# Designing a nanobody against an acidic helical face of thioredoxin-dependent peroxiredoxin

The surface covered here is mostly helical and mostly acidic. One helix lines up several Glu and Asp side chains with a few greasy residues between them. Beside it, a short loop of small residues leads into a second helix, which offers a Leu, a Lys and another Asp. The target is thioredoxin-dependent peroxiredoxin (the chain used may be one domain of it), and the binder is a nanobody. Everything below, structures and effects on binding alike, was computed by a prediction model rather than measured, and real binding may differ.

Target sequence: MATTNSTKTRELLPIGTQAPDFTLNSTPDQKISLSDFRGRPVVLVFYPADWSPVCGDQVALYNEMHDEFAETNAQVIGISVDGVWCHLAFAKDRNLHFPLLADFEPKGEVSKKYGAYHDDVGESSRSLFVLDAAGVVRWSLLSPDGVNPGAAGILKVLDALSPEQRGSAAAGRAS

Starting nanobody sequence: DVQLQASGGGSVQAGGSLRLSCVASQNIFGAPVTGWYRQVPGSQRERVALIFKDFEYFAGSVEGRFTISRDNAKNSIYLQMNNLKPEDSAVYYCRAAFSEAYWGQGTQVTVSS

Residues are numbered sequentially along each chain. On the target, the first helix contributes Leu61, Glu64, Met65, Asp67, Glu68, Glu71 and Thr72, the loop contributes Gly150 and Ala151, and the second helix contributes Ala152, Leu155, Lys156 and Asp159.

In the starting model, the binder's CDR1 placed Pro32 against the target's Glu64 and Val33 against its Glu68. From CDR2, Phe52 sat on Leu61, Met65 and Ala151, Phe55 on Leu61 and Gly150, and Tyr57 on Leu155 and Lys156, with a hydrogen bond to Asp159. Charged and polar binder residues framed this: Tyr37 bonded to Glu71, Arg47 paired with Glu71 and Asp159 and hydrogen-bonded to the backbone of Glu68, Arg95 in CDR3 paired with Asp67 and Glu68, and Glu63 paired with Lys156.

Each variant below was built on the working design, meaning the best one so far. Mutations were carried forward only when the variant was predicted to bind better.

## 1. K53D

This variant swapped the binder's Lys53, in CDR2, for Asp, and was predicted to diminish binding. Lys53 had no lasting contact with the target in the starting model, though it sat near Leu61 and Glu64. With Asp there, the model no longer settled on a reliable placement, so no new contacts can be read. A likely reason is charge: Asp brings a negative group towards a largely acidic helix. The starting design remained the working design.

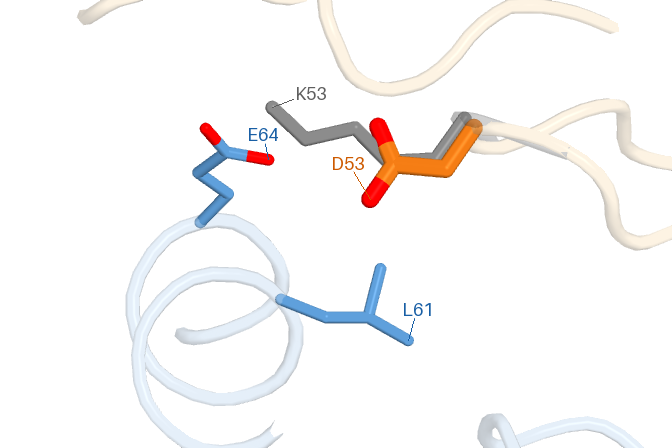
Close-up of K53D, with the old side chain in gray, the new one in orange and the target's Leu61 and Glu64 in blue. In every panel, a dashed line is a polar contact in that particular model; some don't hold up in repeat predictions, and the text doesn't count them.

## 2. F58L

Replacing the binder's Phe58 with Leu was predicted to leave binding about where it was. This CDR2 residue sat at the rim of the interface, where Phe58 made only a glancing contact with the target's Lys156, and Leu58 did the same. Trading one greasy side chain for another at so marginal a spot probably had little to act on. The mutation was not kept.

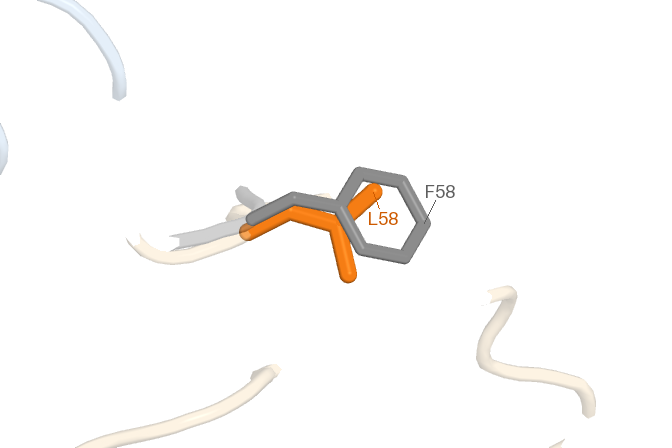
Close-up of F58L, where no target residue is close enough to be drawn.

## 3. V33I, Y57N and A101V

This variant changed three binder residues at once, and together they were predicted to diminish binding severely. In the working design, Val33 in CDR1 rested on the target's Glu68. Tyr57 in CDR2 lay against Leu155 and Lys156 and hydrogen-bonded to Asp159, while Ala101 in CDR3 had no steady partner. The model found no dependable arrangement for the triple variant, so the new side chains have no contacts to compare. Asn57 lacks the aromatic ring of Tyr, which may have cost contact with the second helix, but this variant can't separate that from the other two mutations. All three were dropped.

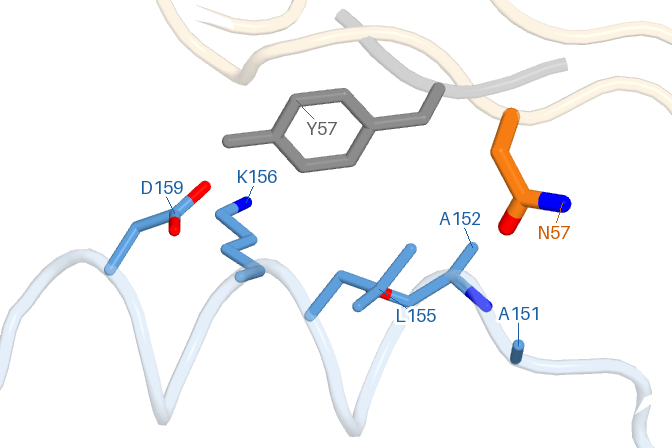
Close-up of Y57N, with the target's Ala151, Ala152, Leu155, Lys156 and Asp159.

## 4. L50M, Y57L and F58V

Three CDR2 mutations were combined here, and the variant was predicted to diminish binding by a large margin. Before the change, the binder's Leu50 lightly touched the target's Glu68 and Leu155, Tyr57 held its place on Leu155, Lys156 and Asp159, and Phe58 brushed Lys156. Afterwards the predicted placement was again unreliable. Leu57 has no hydroxyl and so could not replace the hydrogen bond to Asp159, a plausible part of the loss, though the trio was only tested together. The working design stayed as it was.

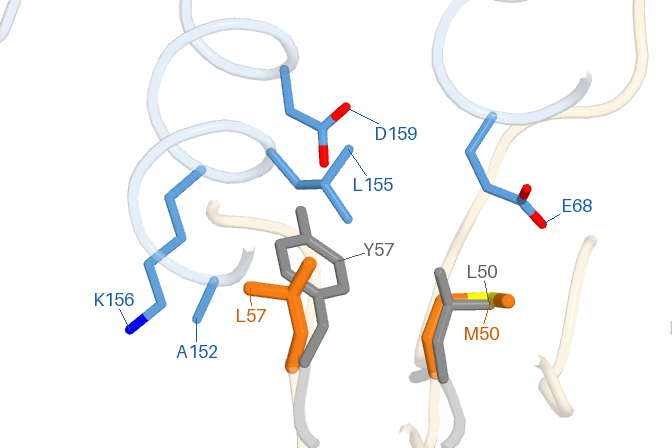
Close-up of Y57L and L50M, with the target's Glu68, Ala152, Leu155, Lys156 and Asp159.

## 5. L50N, F52Y and F55W

This was another CDR2 triple, and it too was predicted to diminish binding heavily. The binder's Leu50 had been in light contact with the target's Glu68 and Leu155. Phe52 had covered Leu61, Met65 and Ala151, and Phe55 had covered Leu61 and Gly150. No trustworthy pose came back for the variant. Asn50 and Tyr52 both add polarity in a partly greasy area, which may have hurt, but nothing here shows which of the three mutations mattered. None was retained.

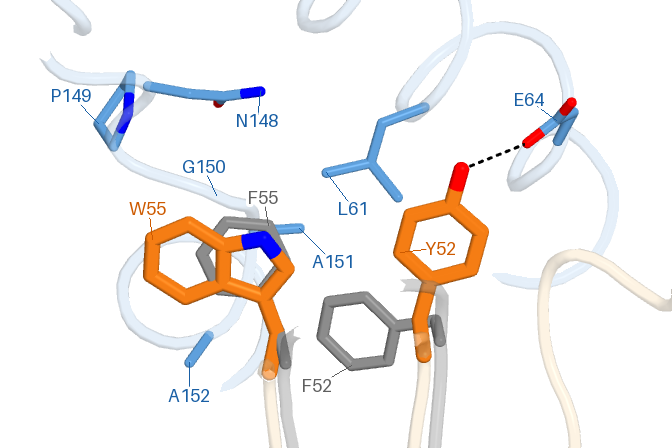
Close-up of F55W and F52Y, with the target's Leu61, Glu64, Asn148, Pro149, Gly150, Ala151 and Ala152.

## 6. Y57V

On its own, changing the binder's Tyr57 to Val was predicted to diminish binding drastically. With a single mutation, the effect can be assigned to this position. Tyr57 had been lying on the target's Leu155 and Lys156 and hydrogen-bonding to Asp159, and with Val57 the model lost its confident placement. Val is smaller and has neither the ring nor the hydroxyl, so it probably could not do both of Tyr's jobs. Tyr57 stayed.

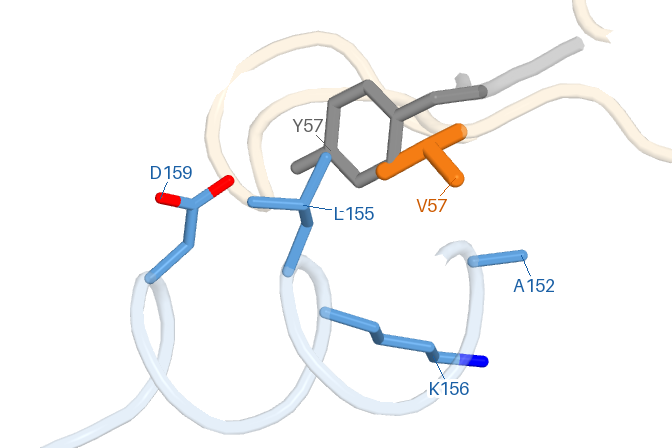
Close-up of Y57V, with the target's Ala152, Leu155, Lys156 and Asp159.

## 7. V33T

Putting Thr in place of the binder's Val33 was predicted to make no real difference to binding. Val33 had rested on the target's Glu68. Thr33 kept that contact and added a hydrogen bond to the same residue, which its hydroxyl makes possible. Meanwhile the neighbouring Pro32 lost its contact with Glu64. The gain and the loss may simply have offset each other. The mutation was not carried forward.

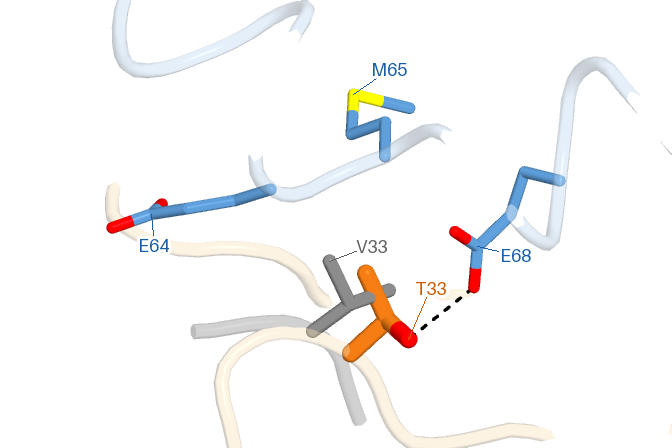
Close-up of V33T, with the target's Glu64, Met65 and Glu68.

## 8. A101I

This single CDR3 mutation, Ala101 to Ile on the binder, was predicted to boost binding. Ala101 had made no steady contact with the target, whereas Ile101 settled against Asp67. The likeliest explanation is size: the longer side chain could reach a surface that Ala could not. A101I became part of the working design.

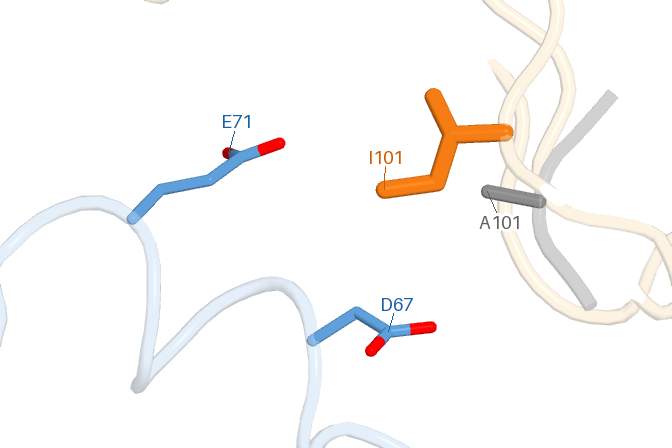
Close-up of A101I, with the target's Asp67 and Glu71.

## 9. L50M

Tested alone on the new working design, Leu50 to Met was predicted to diminish binding. At the mutated position, contact actually grew: Leu50 had only grazed the target's Glu68 and Leu155, while Met50 sat firmly on Glu68. Elsewhere, however, the binder's Arg47 lost its hydrogen bond to the backbone of Glu68. That loss may have outweighed the extra contact from Met. Leu50 was kept.

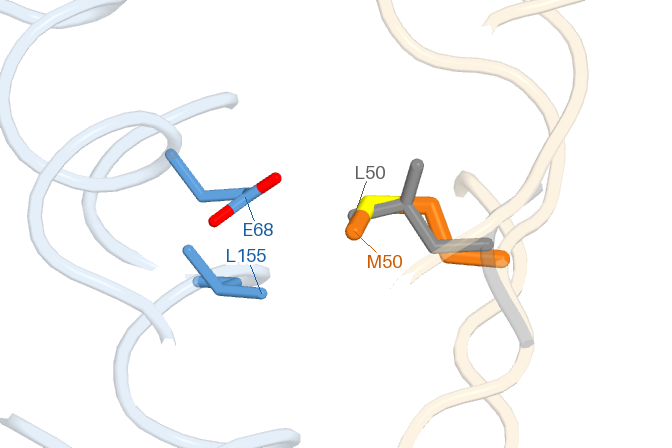
Close-up of L50M, with the target's Glu68 and Leu155.

## 10. V33M, K53R and F55T

This three-part variant was predicted to diminish binding greatly, even though two of its new side chains gained contacts. Met33 reached the target's Met65 as well as Glu68, which Val33 had already touched. Arg53 lay on Leu61 and formed a salt bridge with Glu64, where Lys53 had only skimmed Glu64. Thr55 went the other way, giving up Phe55's hold on Leu61 and Gly150 for a faint touch on Ala152. The smaller Thr may have left that area poorly covered, but the contacts do not fully explain so large a drop, and the mutations were not separated. The working design did not change.

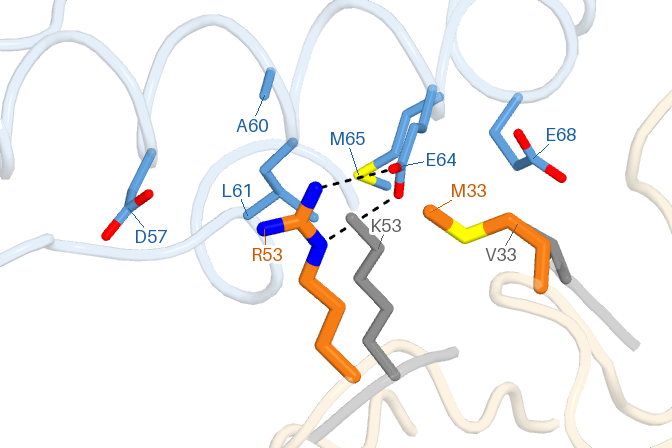
Close-up of V33M and K53R, with the target's Asp57, Ala60, Leu61, Glu64, Met65 and Glu68.

## 11. K53R, F55N and I101M

With these three mutations together, binding was predicted to hold about level. Arg53 again lay on the target's Leu61 and formed a salt bridge with Glu64. Asn55 lost Phe55's contacts with Leu61 and Gly150, and Met101 stayed on Asp67 just as Ile101 had. The binder's framework also shifted its polar contacts: Tyr37 moved its hydrogen bond from Glu71 to Glu68, Arg47 exchanged a salt bridge with Glu71 for one with Glu68, and Arg45 picked up Glu71. New charge pairing may have made up for the contact lost at position 55. The variant was set aside.

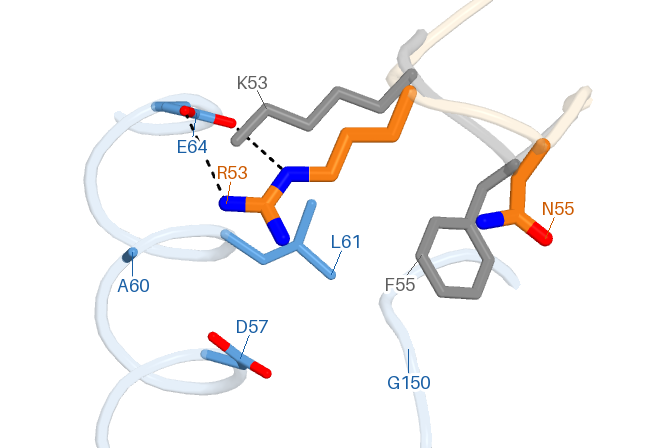
Close-up of K53R and F55N, with the target's Asp57, Ala60, Leu61, Glu64 and Gly150.

## 12. A97R

Changing the binder's Ala97, in CDR3, to Arg was predicted to boost binding. Ala97 had only just met the target's Glu68. Arg97 lay along Asp67 and Glu68, formed salt bridges with both, and hydrogen-bonded to the backbone of Glu64. A positive side chain among so many acidic ones is a natural match, and that probably accounts for the gain. A97R joined A101I in the working design.

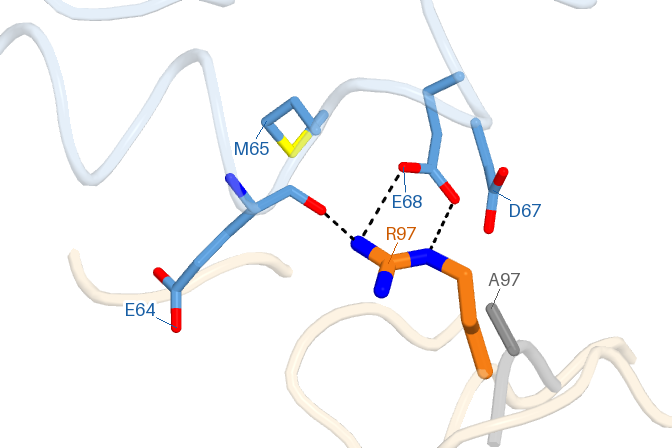
Close-up of A97R, with the target's Glu64, Met65, Asp67 and Glu68.

## 13. P32I

Swapping the binder's Pro32 for Ile, in CDR1, was predicted to diminish binding. Pro32's contact with the target's Glu64 disappeared, and Ile32 found no steady partner. The CDR2 aromatics moved too: Phe52 gained Glu64 but left Met65 and Ala151, while Phe55 traded Gly150 for Met65. Since V33T had also lost the Pro32 contact without a predicted penalty, the disturbed Phe contacts may be the larger part of the story. Pro32 was retained.

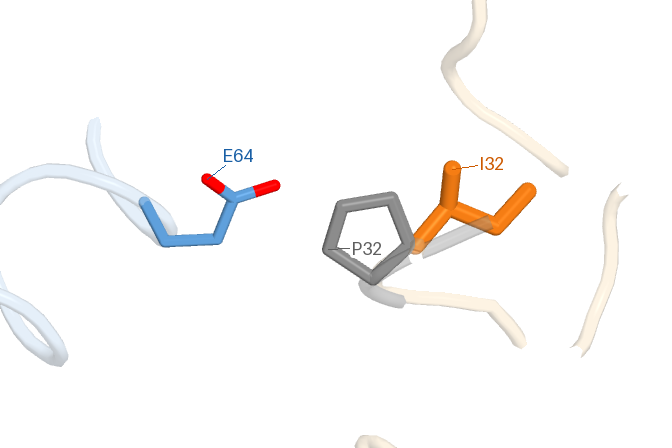
Close-up of P32I, with the target's Glu64.

## 14. F58E

This variant put Glu in place of the binder's Phe58 and was predicted to boost binding. Phe58 no longer had a steady contact in the working design, and Glu58 made just a light one with the target's Lys156. Around it, Tyr57 gained a hydrogen bond to the backbone of Leu155, and Phe52 swapped Ala151 for Glu64. Opposite charges on Glu58 and Lys156 may help, though so slight a contact leaves the cause uncertain. F58E was carried forward.

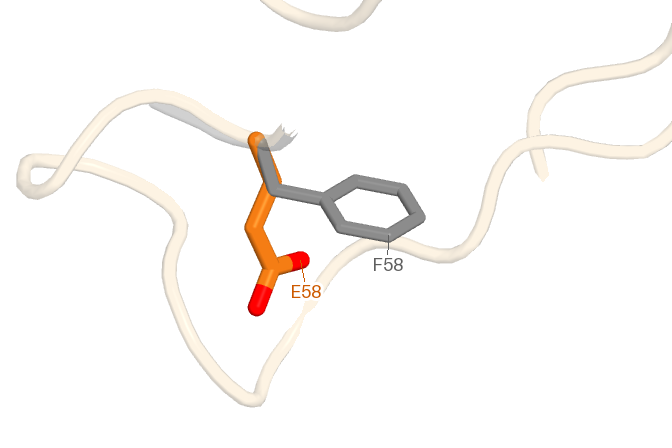
Close-up of F58E, where no target residue is close enough to be drawn.

## 15. V33S, F55E and F98Y

These three mutations, tested together, were predicted to boost binding. Ser33 replaced Val33's contact with the target's Glu68 by a hydrogen bond to it. Phe55 had come to touch Leu61 only weakly, whereas Glu55 rested on Gly150 and hydrogen-bonded to the backbone of Ala151 and Ala152. Position 98, in CDR3, had no steady target contact as either Phe or Tyr.

Nearby, Phe52 gained Ala151, Ala152 and Leu155 but left Glu64. Lys53 lost a salt bridge with Glu64, and Tyr57 lost its hydrogen bond to the backbone of Leu155. The polar Glu55 probably suits the exposed backbone of the loop better than Phe did, but the share owed to each mutation is unknown. All three entered the working design.

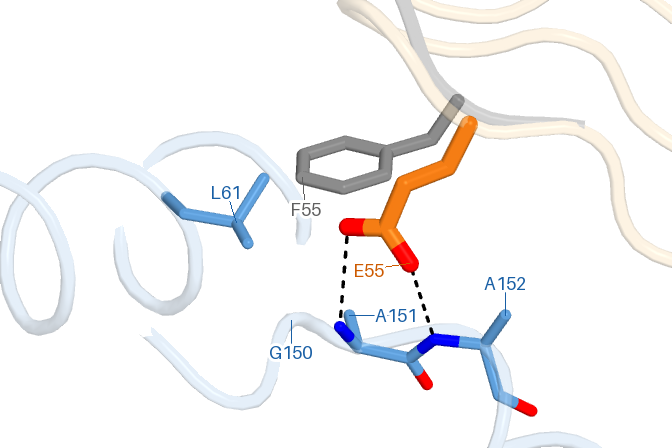
Close-up of F55E, with the target's Leu61, Gly150, Ala151 and Ala152.

## 16. K53P

Replacing the binder's Lys53 with Pro was predicted to diminish binding severely. Lys53 had been lying on the target's Leu61 and Glu64, and Pro53 kept only a weak touch on Leu61. Glu55 gained Ala152 and Ile101 gained Asp67, but Arg97 lost its salt bridge with Glu64 and its close contact with Asp67 and Glu68. Pro carries no charge to offer this acidic helix, which may be part of the cause. The mutation was rejected.

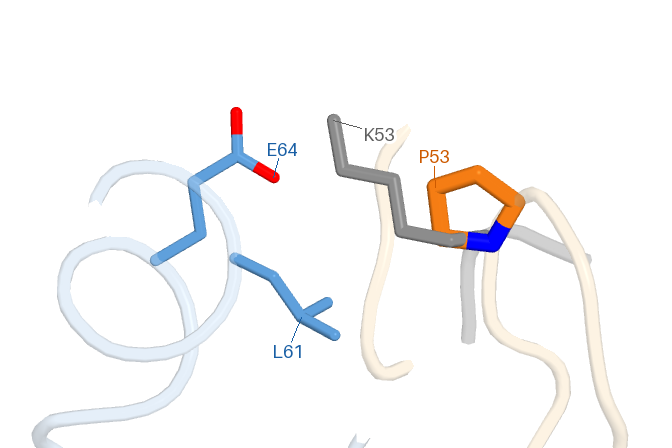
Close-up of K53P, with the target's Leu61 and Glu64.

## The final design

The best design overall was the one set by the V33S, F55E and F98Y variant, which also carried A101I, A97R and F58E. It is predicted to bind far better than the starting nanobody, and the model was confident in its interface.

Final nanobody sequence: DVQLQASGGGSVQAGGSLRLSCVASQNIFGAPSTGWYRQVPGSQRERVALIFKDEEYEAGSVEGRFTISRDNAKNSIYLQMNNLKPEDSAVYYCRARYSEIYWGQGTQVTVSS

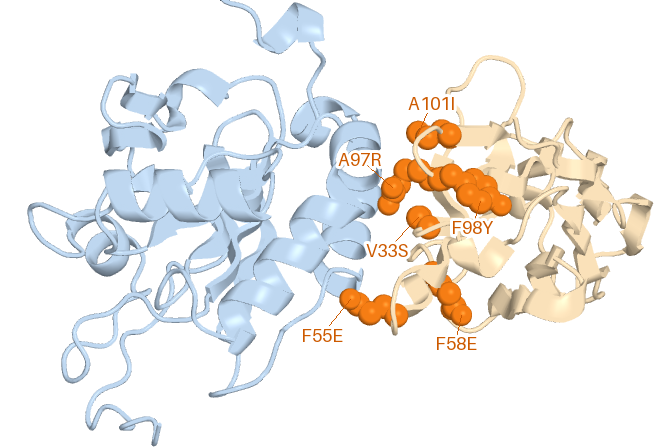
The whole final complex, with the target in pale blue, the binder in pale orange and the side chains that differ from the start as orange spheres.

## What this target wants from a binder

The predictions favor positive charge facing the acidic first helix. Arg97 is the clearest case, since it was tested alone. Arg47 and Arg95 make similar pairings but were never mutated. At position 53, Lys is the safest choice: Asp and Pro each did worse alone, while Arg appeared only in mixed variants, one level and one much worse.

Against the second helix, Tyr57 looks essential. Val alone was very costly, and Asn and Leu both appeared in variants that failed badly. Phe52 spans the greasy residues of both helices and the loop, and its only replacement, Tyr, came in a failed triple. Leu50 and Pro32 are also best left alone, as L50M and P32I were each predicted to weaken binding.

Ile at position 101 adds useful bulk beside Asp67. Negative charge seems welcome only away from the acidic helix: Glu58 near Lys156, and perhaps Glu55 over the loop backbone, though Glu55 was never tested alone. A small hydroxyl residue at position 33 can hydrogen-bond to Glu68, but Thr alone gave no predicted gain and Ser arrived in company.

Two things are best avoided: acidic or rigid, uncharged replacements at position 53, and judging a mutation by its own contacts alone. L50M gained contact where it was made and was still predicted to bind less well.